Designing a minibinder against a DUF3145 domain-containing protein

The target is a DUF3145 domain-containing protein from Mycetocola.

Target sequence: MVFIHSAPRAFRAHIEWAVGGVIGHALGLDWSEQPVQRGALRAEFSWTAPPGTGARLATALHAWDQMRFEVTEDAAAGLDGHRWMYTPDQGMHSAQTDTGGNVVVSENRVRLALAEAIDQPHQLHERMEQLLGTSWDLELDVFRGASEAGPVTWLHRVG

Starting binder sequence: NEDIEEIEEILEQLRALVEHIIKYARKNGKKNPEEFAQYAEIFIGLFEEELELLEKAIEKFARQ

Folding the sequences together gives this model.
Amino acid sequence: MVFIHSAPRAFRAHIEWAVGGVIGHALGLDWSEQPVQRGALRAEFSWTAPPGTGARLATALHAWDQMRFEVTEDAAAGLDGHRWMYTPDQGMHSAQTDTGGNVVVSENRVRLALAEAIDQPHQLHERMEQLLGTSWDLELDVFRGASEAGPVTWLHRVG
Amino acid sequence: NEDIEEIEEILEQLRALVEHIIKYARKNGKKNPEEFAQYAEIFIGLFEEELELLEKAIEKFARQ
Repeated sequence: MVFIHSAPRAFRAHIEWAVGGVIGHALGLDWSEQPVQRGALRAEFSWTAPPGTGARLATALHAWDQMRFEVTEDAAAGLDGHRWMYTPDQGMHSAQTDTGGNVVVSENRVRLALAEAIDQPHQLHERMEQLLGTSWDLELDVFRGASEAGPVTWLHRVG
Repeated sequence: NEDIEEIEEILEQLRALVEHIIKYARKNGKKNPEEFAQYAEIFIGLFEEELELLEKAIEKFARQ
């Protein structure tokens, strides 16, 4: 699933072209206004494609550094799920997800965060929030809430 | 002034389009010339649309 929470209207056709190149066919998105940001549009879509297509979509969308987007790939068939989030202020966040859609933080990433904070232990809380994607969720929630007519349930669903 | 803010927003869209095509050309222009041509064709259409919006916004501002 891809959620484009905010994109400059001037890039809509380039975004469709890039996404269509990843999924292998022409794609027209149902763009609507993003009321939080003047001159921005939002869209969402899903795809049926091999595992790894989510990473390619996130990379393609990352070509526009003023976008706010989220890409989810469901856990299935012995494969972990994955989530990518991008905002201009935070950059790219990626994490594995379990079958319930929970962020999974690997042992190696936890050990790295501990090592990086060894001389500055007051930073450990912030580093853990970065691993969980908290800052990304805080920024995206502003855009999620403004573009939604009801509860934000599709952002937490896997599959 | 809201009319000035509209003009500024359109100019930002145009600036972003120009910046992005230059960046794309540096990465892909010689390496992927057919893809760059497709990208550039899309750029021309989008750029023309923003220019039309700019013209209208300037006309509205000038009537004040």

Every structure and every effect on binding described here is a computational prediction, not a measurement.

Round 1 makes I10A+I21L in the binder's first helix. The starting design has no reliable placement on the target, so neither isoleucine has known contacts. Here the pair raises predicted binding, and both substitutions are carried forward. The binder now settles into position, with its A10 grazing target R9 and its L21 making no consistent contact. These contacts do not explain the gain, and either substitution could be responsible.

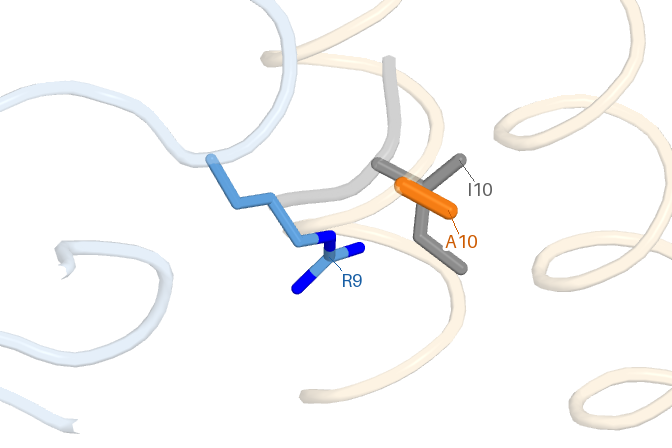
Binder substitution I10A near target R9, with the old side chain in gray, the new one in orange and target residues in blue. The close-ups each come from a single predicted structure, whose polar contacts are dashed; the text goes by what most predictions agree on, which may be fewer bonds.

Round 2 tries L17N+E35D+F43A. Binder L17 rests against target A10 and F11, while in the second helix E35 lies against target W17 and F43 makes a backbone hydrogen bond to target H14. The variant is predicted to be strongly affinity-lowering and is dropped. It has no dependable bound structure. Polar asparagine probably suits the nonpolar patch poorly, and losing the phenylalanine ring may also loosen the binder's own fold.

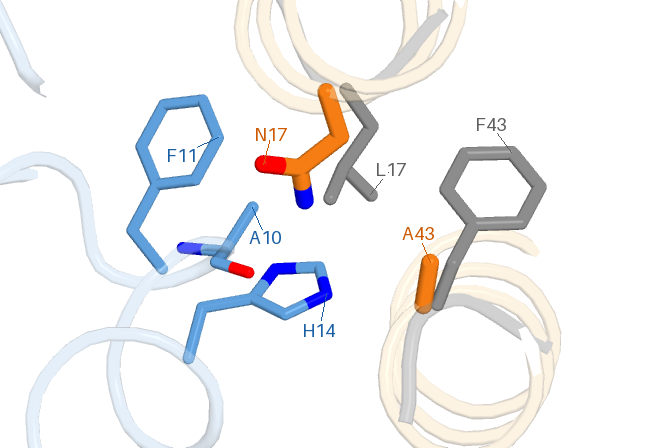
Binder L17N and F43A with target A10, F11 and H14.

Round 3 tests I42F+E50M. Binder I42 sits against A13, H14 and W17 on a target helix, and binder E50 forms a salt bridge with target R9. Compared with the best design so far, the variant ranks far lower for predicted binding and is discarded. The model cannot place it with confidence. A rigid ring may not fit where isoleucine does, and uncharged methionine cannot keep the salt bridge.

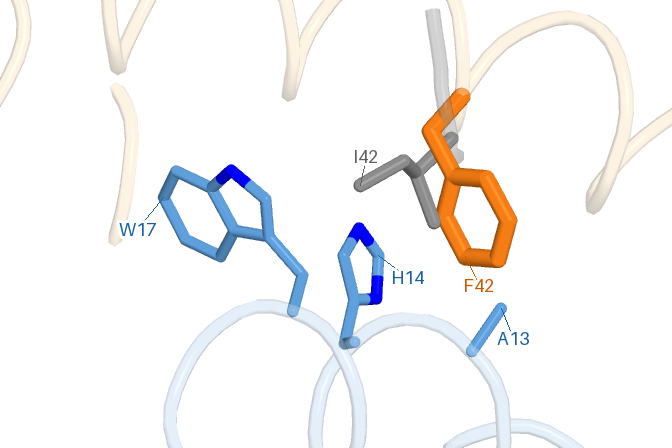
Binder I42F with target A13, H14 and W17.

Round 4 makes E9F+E35N. Binder E9 lies against the target loop residues R38 and G39, and binder E35 against target W17. Here the substitutions sharply lower predicted binding and are not kept. No clear binding position emerges. Both remove a negative charge, and phenylalanine may be a poor replacement for an acid beside an arginine.

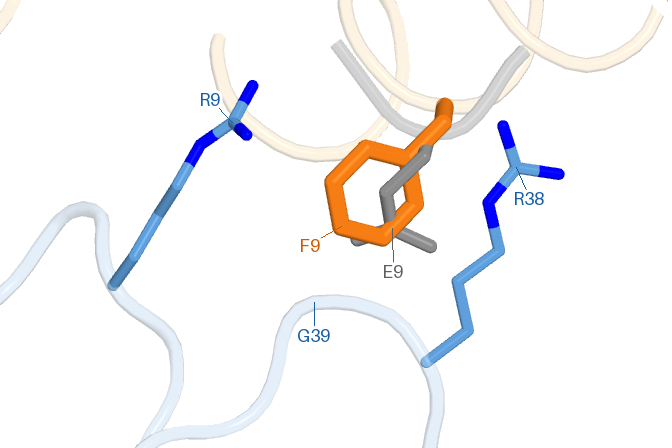
Binder E9F with target R9, R38 and G39.

Round 5 tries E2S+L46Y. Binder E2 has no consistent target contact at this stage, whereas binder L46 nestles against target A10, A13 and H14. The variant is modelled as strongly affinity-lowering and is set aside. Its placement is uncertain. Tyrosine is the likelier cause, since its ring could hold the second helix away from the target, though E2S is not tested alone.

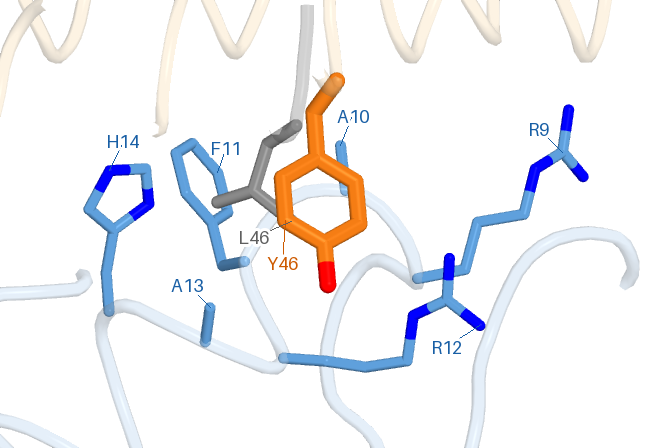
Binder L46Y with the target stretch from R9 to H14.

Round 6 tests A16S+L17E. Binder A16 touches target F11, and binder L17 covers target A10 and F11. Against the best design so far, this pair ranks much lower for predicted binding and is dropped. The binder loses its defined position. As in round 2, polar groups replace hydrocarbon next to F11, and burying them would probably cost favorable contact with water.

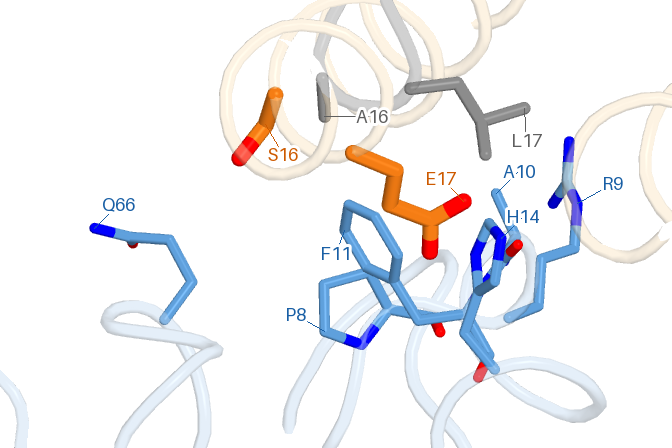
Binder A16S and L17E with nearby target residues, including P8, A10 and F11.

Round 7 makes E9D+E50Q+L53Q. Binder E9 contacts target R38 and G39, binder E50 pairs with target R9, and binder L53 leans on that same arginine. Here the combination greatly lowers predicted binding, and it is discarded. There is no trustworthy complex to inspect. Glutamine resembles glutamate but lacks its charge, so losing the E50 salt bridge is a plausible cause, perhaps compounded by losing the leucine.

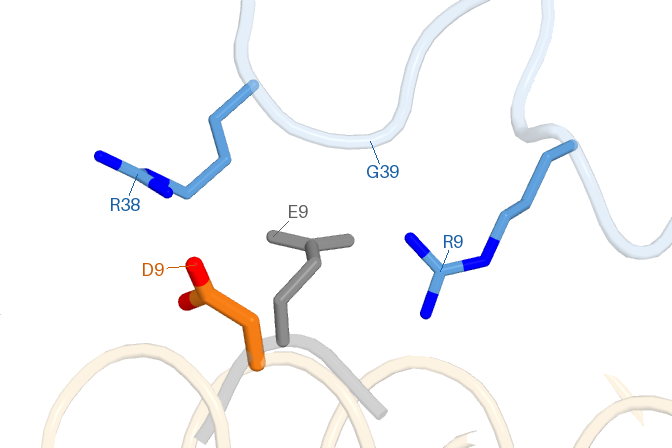
Binder E9D with target R9, R38 and G39.

Round 8 tries Q38V+E49Q. Binder Q38 both lies against target W17 and hydrogen-bonds to it, and binder E49 forms a salt bridge with target R12. The variant is computed to be strongly affinity-lowering and is not kept. It finds no convincing position on the target. Valine's side chain cannot hydrogen-bond and glutamine cannot form a salt bridge, so either loss could matter.

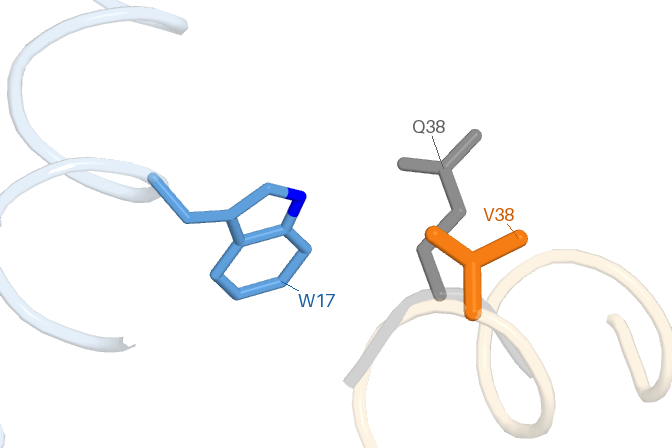
Binder Q38V with target W17.

Round 9 tests E2N+Y24A+Y39K. On the binder, E2 has no lasting contact, Y24 brushes target W17, and Y39 rests on target H14 and W17 with a backbone hydrogen bond to H14. The variant ranks far below the best design so far in predicted binding and is dropped. Its bound arrangement is unresolved. Removing both tyrosines probably strips away the flat surfaces that complement the target's rings.

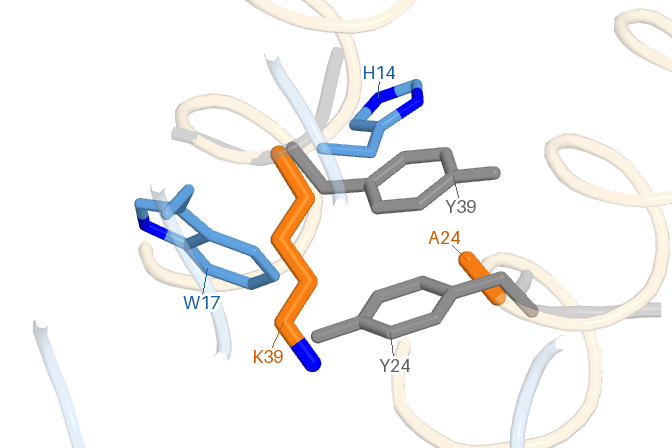
Binder Y39K and Y24A with target H14 and W17.

Round 10 makes E9M+Q38Y+E50I. These replace the binder's E9 contact with target R38 and G39, its Q38 hydrogen bond to target W17, and its E50 salt bridge with target R9. Here predicted binding falls steeply, and none of the three is kept. No reliable complex forms in the model. Nonpolar surface seems a poor trade for acids near the target's arginines, although the bulkier residue at position 38 could also contribute.

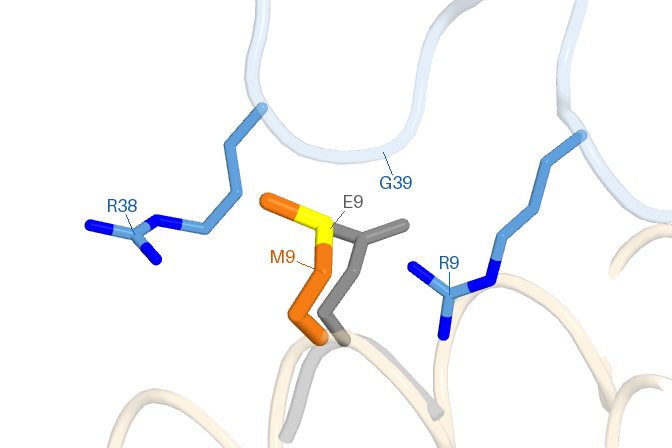
Binder E9M with target R9, R38 and G39.

Round 11 tries E9D+A16L+H20S. Binder E9 lies against target R38 and G39, and binder A16 against target F11. Binder H20 contacts target F11 and W64, and hydrogen-bonds to W64 and the backbone of target A63. The variant is predicted to be affinity-enhancing, and all three substitutions are carried forward.

Binder D9 still touches target R38 and gains a salt bridge with target R9. Binder L16 reaches target P8 and Q66 as well as F11. Binder S20 keeps the F11 contact and the hydrogen bond to W64, and binder L46 now also meets target R12. Better charge pairing and fuller nonpolar coverage are both plausible reasons, but no single substitution can take the credit. Since E9D is tolerated here, the loss in round 7 more likely came from the glutamines.

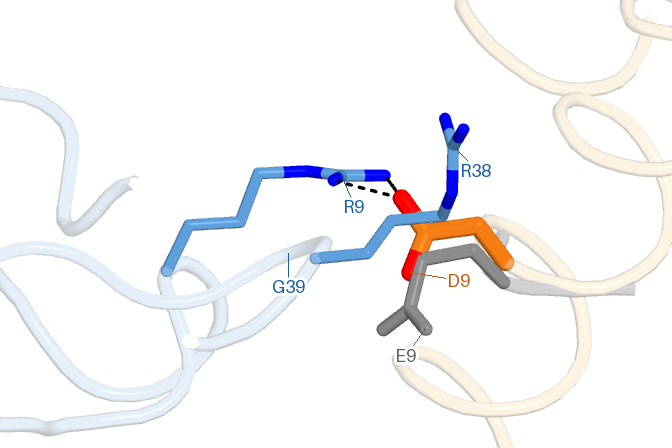
Binder E9D with target R9, R38 and G39.

Round 12 tests S20L+Y24V+Q38V. Binder S20 touches target F11 and hydrogen-bonds to target W64, binder Y24 skims target W17, and binder Q38 hydrogen-bonds to W17. Measured against the best design so far only by prediction, the variant ranks far lower for binding and is discarded. It cannot be positioned reliably. The new side chains offer no hydrogen bonds, which suggests that these tryptophans need polar partners as well as nonpolar contact.

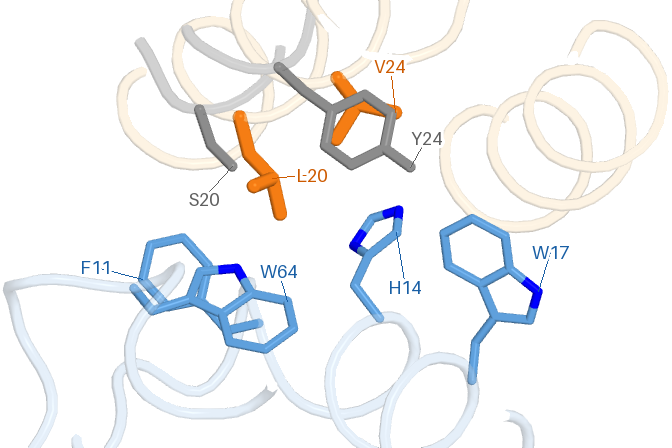
Binder S20L and Y24V with target F11, H14, W17 and W64.

Round 13 makes Y39M+E50L+L53F. Binder Y39 lies on target H14 and W17, binder E50 pairs with target R9, and binder L53 only just reaches R9. Here the substitutions lower predicted binding by a wide margin and are dropped. The model offers no firm placement. Every variant lacking E50 has fared this way, which points toward its charge, but the loss of the Y39 ring is another candidate.

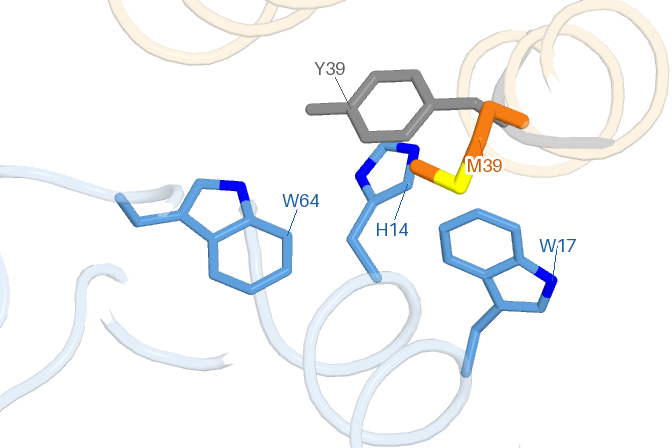
Binder Y39M with target H14, W17 and W64.

Round 14 tries K23V+I42W. Binder K23 lightly touches target A63 and D65, and binder I42 fits against target A13, H14 and W17. The variant is modelled as affinity-lowering and is not kept.

Binder V23 rests on target A63 and W64, while binder W42 keeps target A13 and H14 but loses W17. Binder Q38 also loses W17, and binder S20 trades target F11 for H14. Binder Y39 gains a hydrogen bond to H14, but binder E19 ends up near the like-charged target D65. The large tryptophan may shift the whole interface, consistent with the poor showing of I42F, though K23V could share the blame.

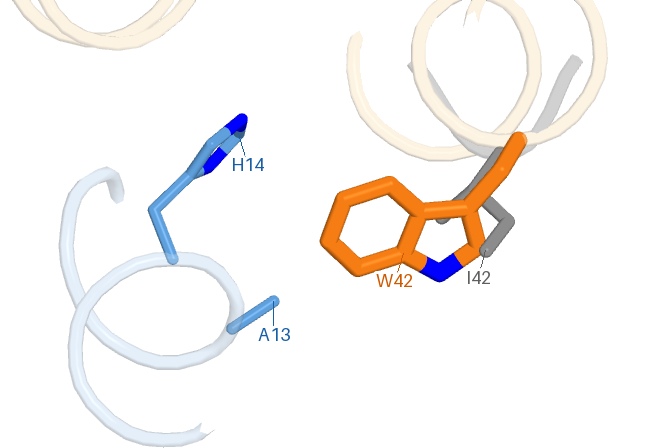
Binder I42W with target A13 and H14.

Round 15 tests L16Y+S20I. Binder L16 contacts target P8, F11 and Q66, and binder S20 touches target F11 and hydrogen-bonds to target W64. Relative to the best design so far, the variant ranks much lower for predicted binding and is set aside. No well-defined complex results. Tyrosine may be too large for the space, and isoleucine cannot supply the hydrogen bond that both histidine and serine make at position 20.

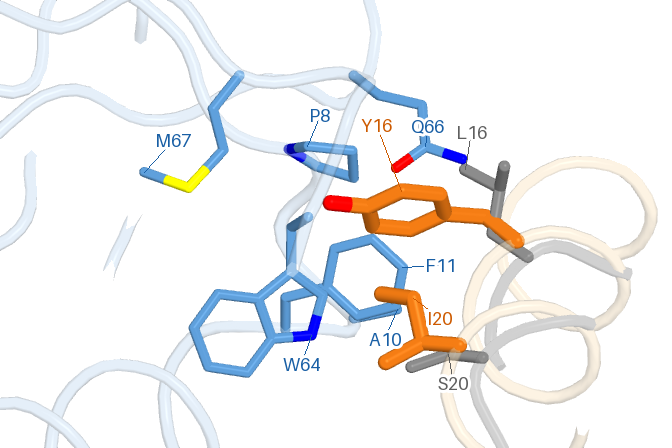
Binder L16Y and S20I with nearby target residues, including P8, F11, W64 and Q66.

Round 16 makes E35W+Y39E+E49M. Binder E35 now only grazes target W17, binder Y39 covers target H14 and W17, and binder E49 pairs with target R12. Here predicted binding drops sharply, and the variant is discarded. Its position on the target is undetermined. Lysine, methionine and glutamate have now each replaced Y39 in variants that fared badly, hinting that the ring matters, although other substitutions always came along.

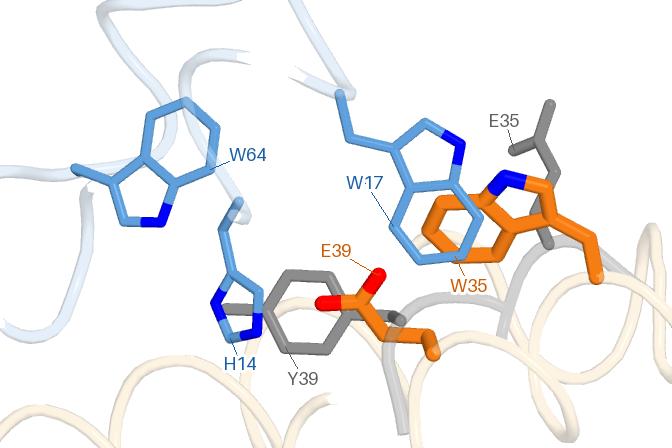
Binder Y39E and E35W with target H14, W17 and W64.

Round 17 tries E5A+L46S. Binder E5 forms a salt bridge with target R38, and binder L46 lies against target A10, R12, A13 and H14. The variant is predicted to be affinity-enhancing, and both substitutions are carried forward.

Binder A5 only brushes target R38, which pairs with binder E2 in this design. Binder S46 hydrogen-bonds to the backbone of target A10, and binder E50 gains contact with A10 too. A small polar residue may let the second helix sit closer, which would also fit the loss with L46Y. The contribution of E5A cannot be separated out.

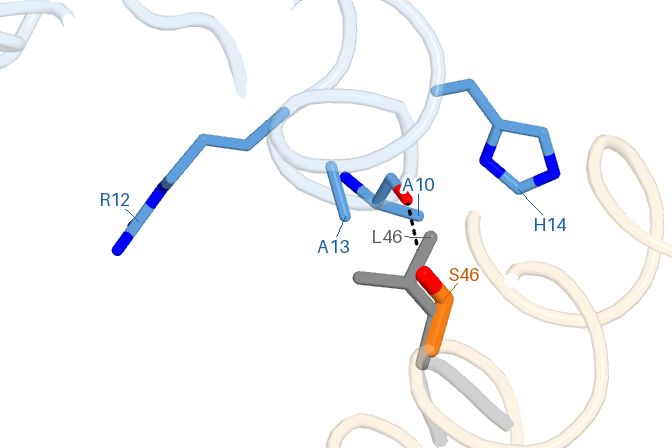
Binder L46S with target A10, R12, A13 and H14.

Round 18 tests E12Y+K56E. Neither binder residue has a consistent contact with the target. The variant ranks about level with the best design so far for predicted binding and is not adopted. Binder Y12 just reaches target Q66, and binder E56 still has no lasting contact. Both positions probably lie too far from the center of the interface to matter much.

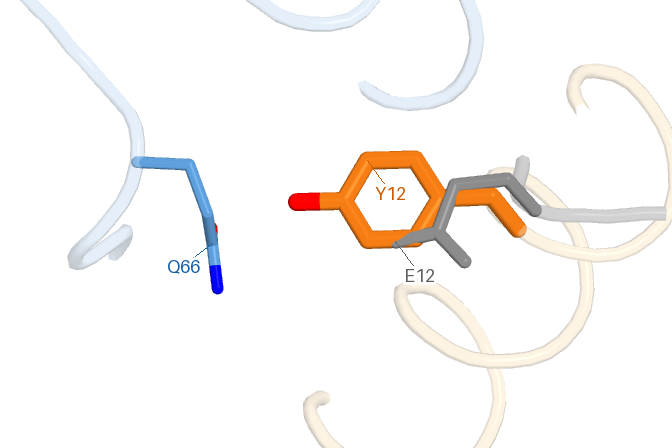
Binder E12Y with target Q66.

The best design overall comes from round 17 and carries E5A+E9D+I10A+A16L+H20S+I21L+L46S. Its predicted binding is far better than that of the start, and its interface is modelled with confidence.

Final binder sequence: NEDIAEIEDALEQLRLLVESLIKYARKNGKKNPEEFAQYAEIFIGSFEEELELLEKAIEKFARQ

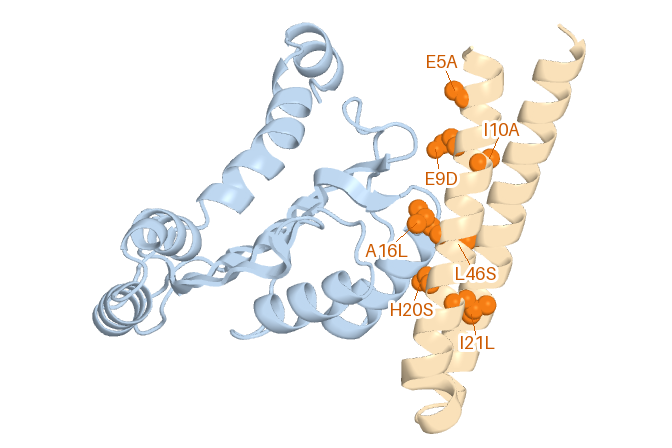
The final complex, with the target in pale blue, the binder in pale orange and the side chains that differ from the start as orange spheres.

For this target, the predictions favor a binder with nonpolar contacts at the center and acids facing the arginines. On the binder's first helix, L16 and L17 cover target P8, A10 and F11, and a polar residue such as S20 hydrogen-bonds to target W64. Binder Q13, never varied here, hydrogen-bonds to the backbone of target R9, A10 and G39. On the second helix, aromatic Y39 and medium-sized I42 lie against the target helix at H14 and W17, Q38 hydrogen-bonds to W17, and small, polar S46 meets the backbone of target A10. Binder D9 and E50 pair with target R9, and binder E2 with target R38.

The predictions disfavor bulky rings at binder positions 16, 42 and 46, polar residues at 17, purely nonpolar residues at 20, nonpolar replacements for the acid at 9, and the loss of Q38, Y39 or E50. Because every round changes several residues together, these preferences are inferred from patterns across variants, and whether any of the designs really binds is unknown.